# Mutations in an antibody Fv directed at a Flavobacterium lipocalin

The surface covered by the binder, an antibody Fv, comprised strands, loops and a short helix of a lipocalin family protein from Flavobacterium. All structures and binding effects were computed rather than measured, and may be mistaken.

Target sequence: MKKITLYLSALILLSFTIQQFSETNLIGKWKIIKIKNNVGSEIGASAFYGQTFTYKNDHTIVHFNPENSLYKEQTGKWELVENIIYHYDDEQEKNQFGKIIKLNHTEFVVEQTKDKIVTTIFYKRIK

Starting design: VH: DVQLVESGGGLVQPGGSLRLSCTVSGIIIFKSYFTWVRQAPGKGLEYIGYIATDGSQDYADSVKGRFTISKDTSKNTVYLQMNSLRAEDTAVYYCARLPIFFFLKPLWGQGTLVTVSS VL: DIQMTQSPSTLSASVGDRVTITCQSSQNLQYGNSVSWYQQKPGKAPKLLIYWIFVIKSGVPSRFSGSGSGTEFTLTISSLQPDDFATYYCAGPFNQEFFTFGQGTKLEIK

Folding the sequences together gives this model.
Amino acid sequence: MKKITLYLSALILLSFTIQQFSETNLIGKWKIIKIKNNVGSEIGASAFYGQTFTYKNDHTIVHFNPENSLYKEQTGKWELVENIIYHYDDEQEKNQFGKIIKLNHTEFVVEQTKDKIVTTIFYKRIK
Amino acid sequence: DVQLVESGGGLVQPGGSLRLSCTVSGIIIFKSYFTWVRQAPGKGLEYIGYIATDGSQDYADSVKGRFTISKDTSKNTVYLQMNSLRAEDTAVYYCARLPIFFFLKPLWGQGTLVTVSS
Amino acid sequence: DIQMTQSPSTLSASVGDRVTITCQSSQNLQYGNSVSWYQQKPGKAPKLLIYWIFVIKSGVPSRFSGSGSGTEFTLTISSLQPDDFATYYCAGPFNQEFFTFGQGTKLEIK
């Protein structure tokens, strides 16, 4: 009984800690520094100049693009399930954005897989 | 269930005027931008202009000064006012939302035909 | 004035072929993440395939891929299917709220 209780308590604590840690570090303002895939394509930070992506605690995400005077800012919703980020469009359809590969205070890396093509998006937190 | 439905197309003489409507359902147009795109018979797609979320607008050189985009949020409708029409304005006219933000679904109407002929 | 120039204007290919369509901008695109690709069949509205240069829209087959940066952007179809014979357009919002389409590439059966 004591071993089973300790195992269940450790499992619950690990699950709670993983989810809380991931969302805590995801919340904040990010910029894309690079996107690349496993077949040799790469896009550097200059393609996203001035653009920021803000994950908020209320599960809204804000995409800001200062170079587009039509609409500088658009808001969506996000959800994190384990290590997978979902975004919702304005029809509230759920779309898998990608799998978190790395997430700490300064770095955020997401991987998108379609068939054999693996695309990796690298973010850096903005001070 | 988001739809863009264009209407108001038809036959008009050169020098005439026509107003196209784009009725939007399933979303509120106040928080979105819209564009008009046309396609002459047998030709490619031609951008006409936009109306932004803050009401600002701009136009392609081919229509600047003759065409005006507006919106009526109470009717959830975007308009294209076309003045001083020419034969080369003959086209299918599409109301659209191009995919600039990944949160906004790209949208295209079915188009409405405008024929400018004597 | 920004121009998008597609090449080739017409492309003949067979089912199973790999094809590449190129879109070249008249200016360096710092914001190339807004380049998109459309498919259009006669009598139909354009259908979005790819946005943000290489992001494949939901429901679009993975045989479609995009790439590019700066002034040159490409659409690749890795193995043509019968349903892929259509006209293809690149588009992008470039500089100062301006939206531009390429002139189109007609992909025909050989």

Numbering is sequential along each chain, and binder residues are marked heavy or light.

## Round 1: heavy Phe102Tyr, light Glu97Gln

Tyrosine in place of heavy Phe102, with glutamine in place of light Glu97, gave essentially unaltered computed binding. The tyrosine kept target His87 and added Phe97, while the glutamine lost a hydrogen bond to target Ser69. The starting design was retained.

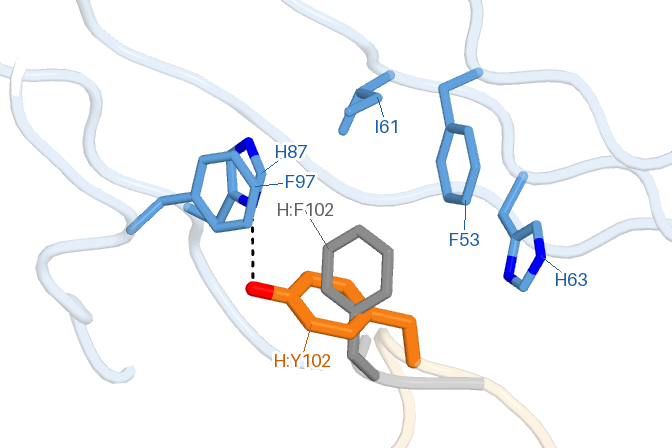
Heavy Phe102Tyr near target His87 and Phe97, with the old side chain gray, the new orange and target residues blue. These views use one predicted model apiece and draw its polar contacts as dashes; the description keeps to bonds found in a majority of the models.

## Round 2: light Gln30Glu

With glutamate in place of light Gln30, predicted binding rose, and the mutation was kept. Both residues only grazed target Ser46 and Ala47, leaving the gain unexplained.

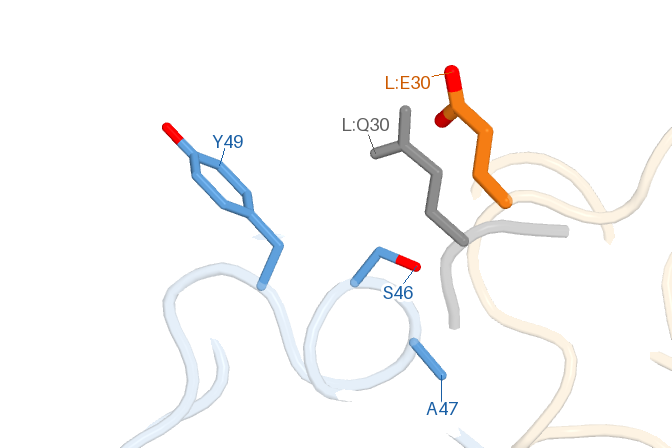
Light Gln30Glu near target Ser46, Ala47 and Tyr49.

## Round 3: light Phe54Arg

Arginine in place of light Phe54 was predicted to reduce affinity greatly against the best design so far, and was discarded. The variant could not be placed reliably. The phenylalanine had covered target Ile35 and Ile43, a hydrophobic patch probably ill suited to a charge.

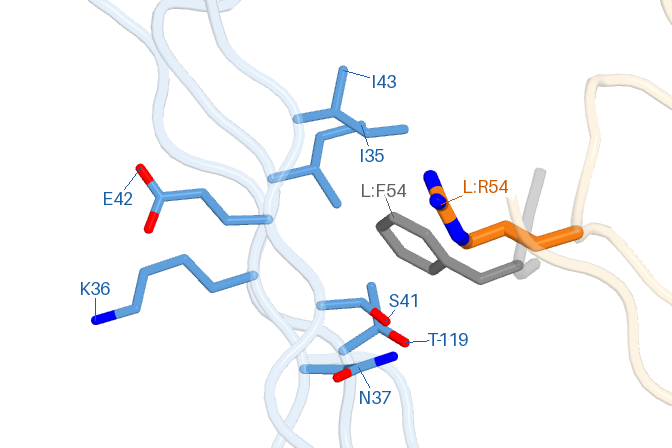
Light Phe54Arg near target Ile35 and Ile43.

## Round 4: heavy Tyr33Phe, light Phe54Trp

With phenylalanine in place of heavy Tyr33 and tryptophan in place of light Phe54, modelled affinity stood far below that of the best design so far. No dependable pose emerged, and both were dropped. Tryptophan may have crowded target Ile35 and Ile43, or the hydroxyl lost near target Leu70 and Tyr71 may have mattered.

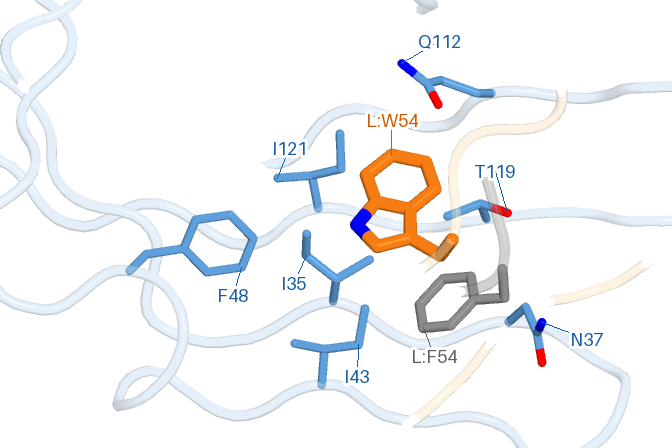
Light Phe54Trp near target Ile35, Ile43 and Phe48.

## Round 5: heavy Ser32Asn, light Asn33Ser

Asparagine in place of heavy Ser32 and serine in place of light Asn33 were expected to leave the Fv better able to bind, and were carried forward. The heavy position made no lasting contact either way, and the smaller serine eased off target Ala47, so the contacts offered no clear explanation.

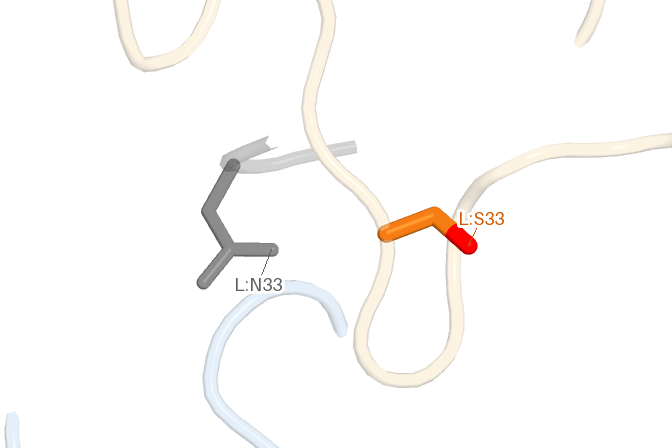
Light Asn33Ser, with the old binder laid onto the new pose and no target residue close enough to draw.

## Round 6: light Phe54Tyr, Val55Pro, Glu97Val

Tyrosine, proline and valine in place of light Phe54, Val55 and Glu97 were predicted to be strongly affinity-reducing, and were rejected. The pose was too uncertain to interpret. A hydroxyl near target Ile35 and Ile43, a proline-constrained loop or a change beside target Ser69 could each have contributed.

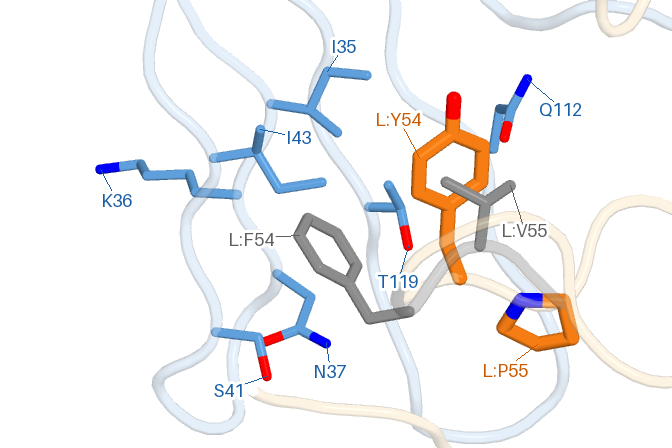
Light Phe54Tyr and Val55Pro laid onto the earlier pose, near target Ile35, Ile43 and Gln112.

## Round 7: light Gly32Ser, Asn95Lys

Tighter binding was computed for serine in place of light Gly32 with lysine in place of light Asn95, and both were kept. Their predecessors' hydrogen bonds, to target Ser46 and Asn65 respectively, disappeared. Light Ser33 settled against target Phe48, which possibly compensated.

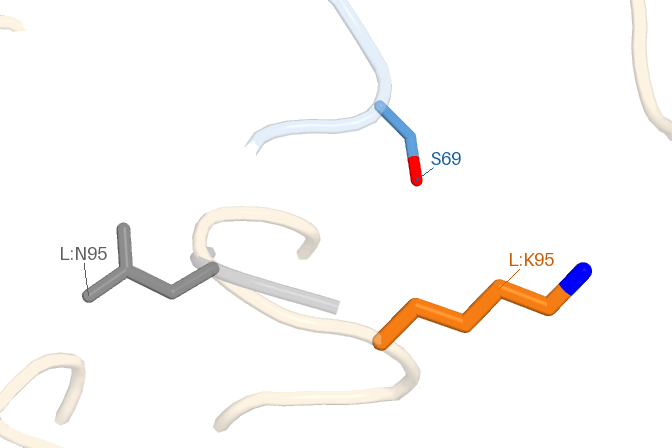
Light Asn95Lys near target Ser69, with the old binder laid onto the new pose.

## Round 8: heavy Ile27Leu, Tyr33Gln, light Glu30Leu

Given leucine and glutamine in place of heavy Ile27 and Tyr33, and leucine in place of light Glu30, predicted binding dropped sharply. None was kept. The glutamine lost the ring's contacts with target Leu70 and Tyr71, and heavy Ala52 and Thr53 also released Leu70, suggesting that the tyrosine had steadied this loop. Light Leu30 also lacked the earlier backbone hydrogen bond to target Ser46.

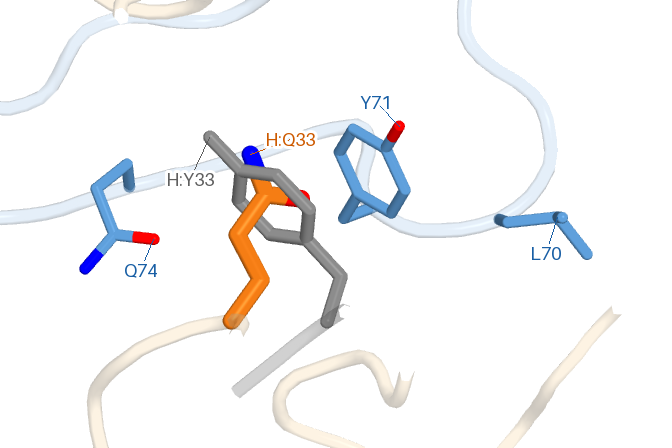
Heavy Tyr33Gln near target Leu70 and Tyr71.

## Round 9: heavy Tyr33His, Phe103Tyr, light Gln96Asp

Histidine and tyrosine in place of heavy Tyr33 and Phe103, with aspartate in place of light Gln96, were predicted to reduce affinity and were set aside. Both rings kept their neighbours, backbone hydrogen bonds formed, and the aspartate lost only glancing contacts, so the cause was unclear.

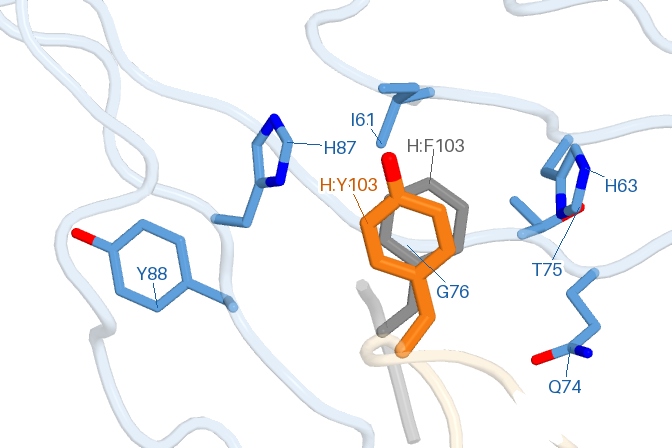
Heavy Phe103Tyr near target Ile61, His63 and His87.

## Round 10: heavy Phe101Glu, light Trp52Ile

With glutamate in place of heavy Phe101 and isoleucine in place of light Trp52, modelled affinity stood about level, and neither was adopted. The glutamate hydrogen-bonded to target Tyr71, perhaps offsetting the smaller isoleucine's loss of target Ile32 and Ile35.

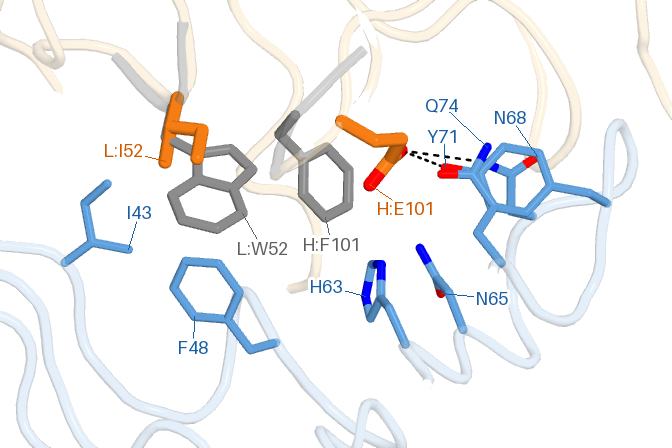
Heavy Phe101Glu and light Trp52Ile near target Phe48, His63 and Tyr71.

## Round 11: heavy Phe103Leu, light Val55Met

Leucine in place of heavy Phe103 and methionine in place of light Val55 were expected to make a better binder, and were retained. The leucine touched less of the target but held Ile61, Thr75 and His87. The valine had only brushed target Gln112, whereas the longer methionine lay against Thr119. Either change could have helped.

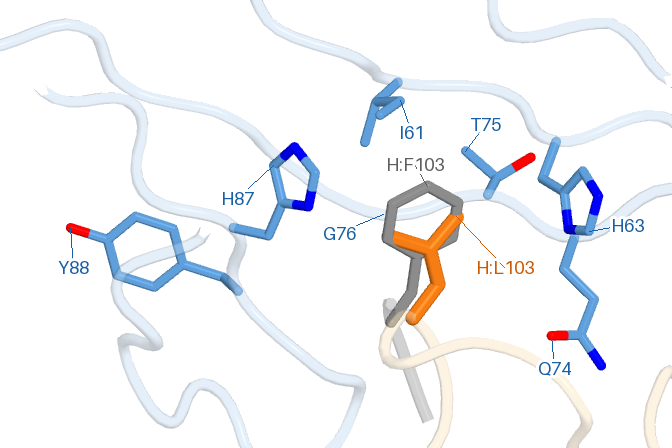
Heavy Phe103Leu near target Ile61, Thr75 and His87.

## Round 12: light Ile56Leu

Leucine in place of light Ile56 was predicted to be roughly affinity-neutral and was not adopted. Both isomers rested against target Lys114, consistent with their similar size and chemistry.

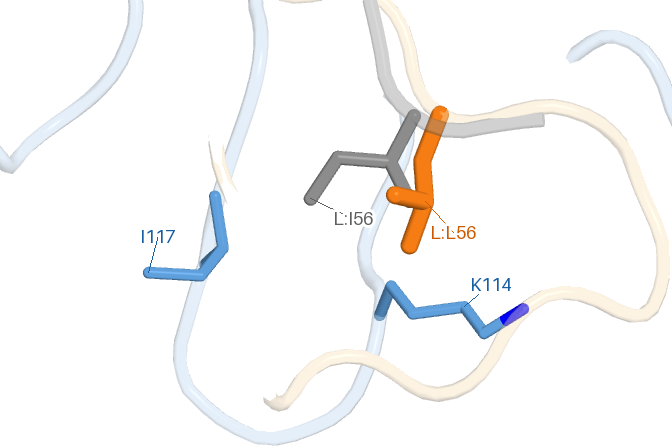
Light Ile56Leu near target Lys114 and Ile117.

## Round 13: heavy Ala52Val, Leu104Lys, light Phe54Leu

Valine and lysine in place of heavy Ala52 and Leu104, with leucine in place of light Phe54, gave tighter computed binding and were carried forward. The valine stayed on target Leu70, and the lysine added a hydrogen bond to target Gln74. The leucine still covered target Ile35 and Ile43, suggesting that this patch needed no aromatic ring. Individual contributions were not separable.

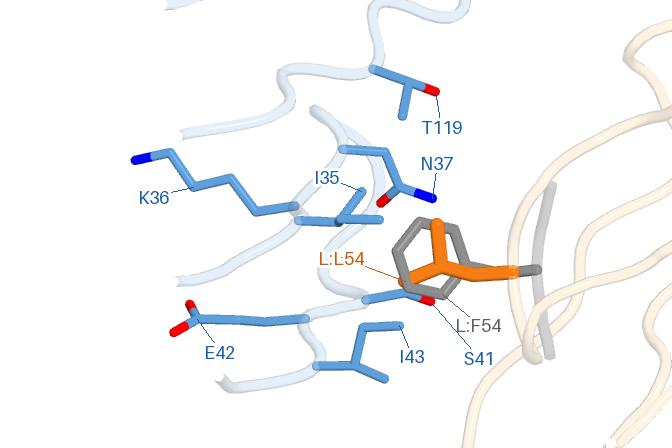
Light Phe54Leu near target Ile35 and Ile43.

## Round 14: heavy Phe102Asn, light Pro93Asp

Given asparagine in place of heavy Phe102 and aspartate in place of light Pro93, predicted binding dropped, and the pair was discarded. The asparagine traded ring packing against target Phe53, His63 and His87 for a hydrogen bond to His87. The aspartate merely skimmed target Asn68.

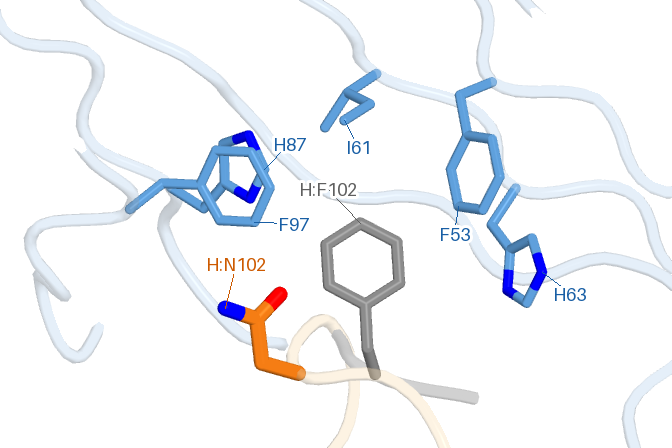
Heavy Phe102Asn near target Phe53, His63 and His87.

## Round 15: light Ile56Leu, Pro93Asp

Leucine and aspartate in place of light Ile56 and Pro93 were predicted to reduce affinity greatly, and were rejected. The leucine shifted from target Ile117 to Lys114, and heavy Phe101 lost target His63, Lys72 and Glu73. Because the leucine alone had earlier been neutral, the aspartate was the likelier cause. It made no lasting contact, so removing proline may have altered the loop's shape.

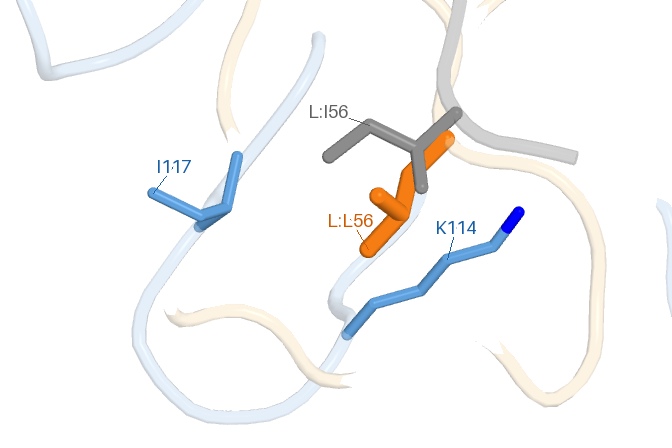
Light Ile56Leu near target Lys114 and Ile117.

## Round 16: heavy Phe102Asn, light Phe98Pro

With asparagine in place of heavy Phe102 and proline in place of light Phe98, modelled affinity stood about level with that of the best design so far, which was retained. The asparagine only grazed target His87 and its surroundings, and light position 98 stayed disengaged. Heavy Phe101 moved onto target Phe53 and Phe97, perhaps standing in for the missing ring.

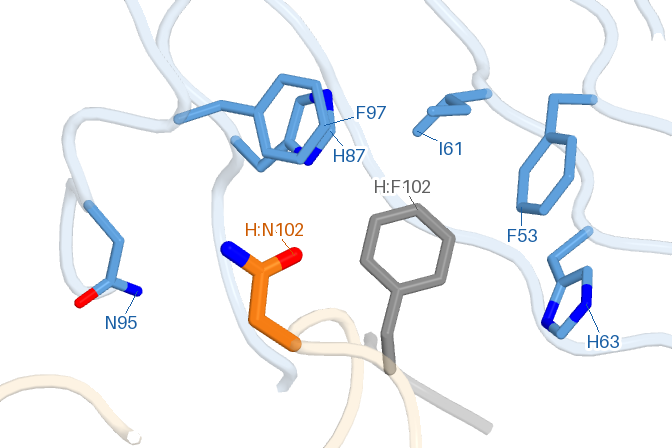
Heavy Phe102Asn near target Phe53, His87 and Phe97.

## The accumulated mutations

The design from round 13 was the best overall, and also carried the mutations of rounds 2, 5, 7 and 11. It was predicted to bind far better than the start, through a confidently modelled interface.

Final design: VH: DVQLVESGGGLVQPGGSLRLSCTVSGIIIFKNYFTWVRQAPGKGLEYIGYIVTDGSQDYADSVKGRFTISKDTSKNTVYLQMNSLRAEDTAVYYCARLPIFFLKKPLWGQGTLVTVSS VL: DIQMTQSPSTLSASVGDRVTITCQSSQNLEYSSSVSWYQQKPGKAPKLLIYWILMIKSGVPSRFSGSGSGTEFTLTISSLQPDDFATYYCAGPFKQEFFTFGQGTKLEIK

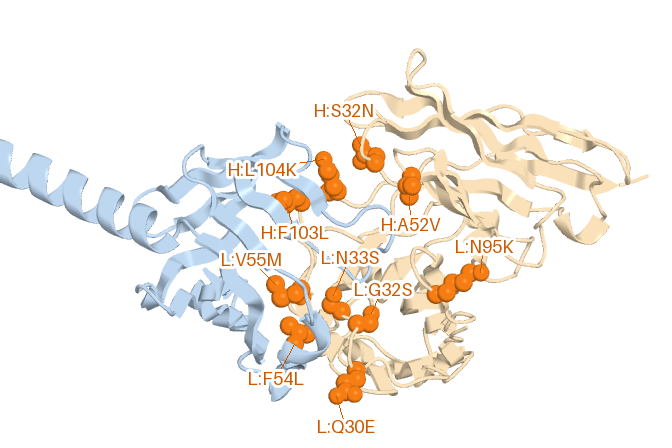
The final complex, with the target pale blue, the binder pale orange and mutated side chains as orange spheres.

The predictions favored hydrophobic side chains over the target's strands. Light Trp52, Ile53, Leu54 and Met55 covered the region around target Ile35 and Ile43, while heavy Phe101, Phe102 and Leu103 covered that around target Ile61, His63 and His87. Leucine sufficed at light 54 and heavy 103, and the three rings could each be replaced in certain pairings without evident gain or loss.

Along the target's loops, the favored design set heavy Tyr33 on Tyr71, heavy Val52 on Leu70 and heavy Arg97 in a salt bridge with Asp90. Polar residues supplied hydrogen bonds: heavy Lys104 to target Gln74, light Glu30 and Ser33 through their backbones to the target's helix, and light Gln96 and Glu97 to target Ser69.

The clearest change to avoid was arginine at light 54. The predictions also disfavored tryptophan or tyrosine there, replacement of heavy Tyr33 and aspartate in place of light Pro93, although these were tested only alongside other mutations.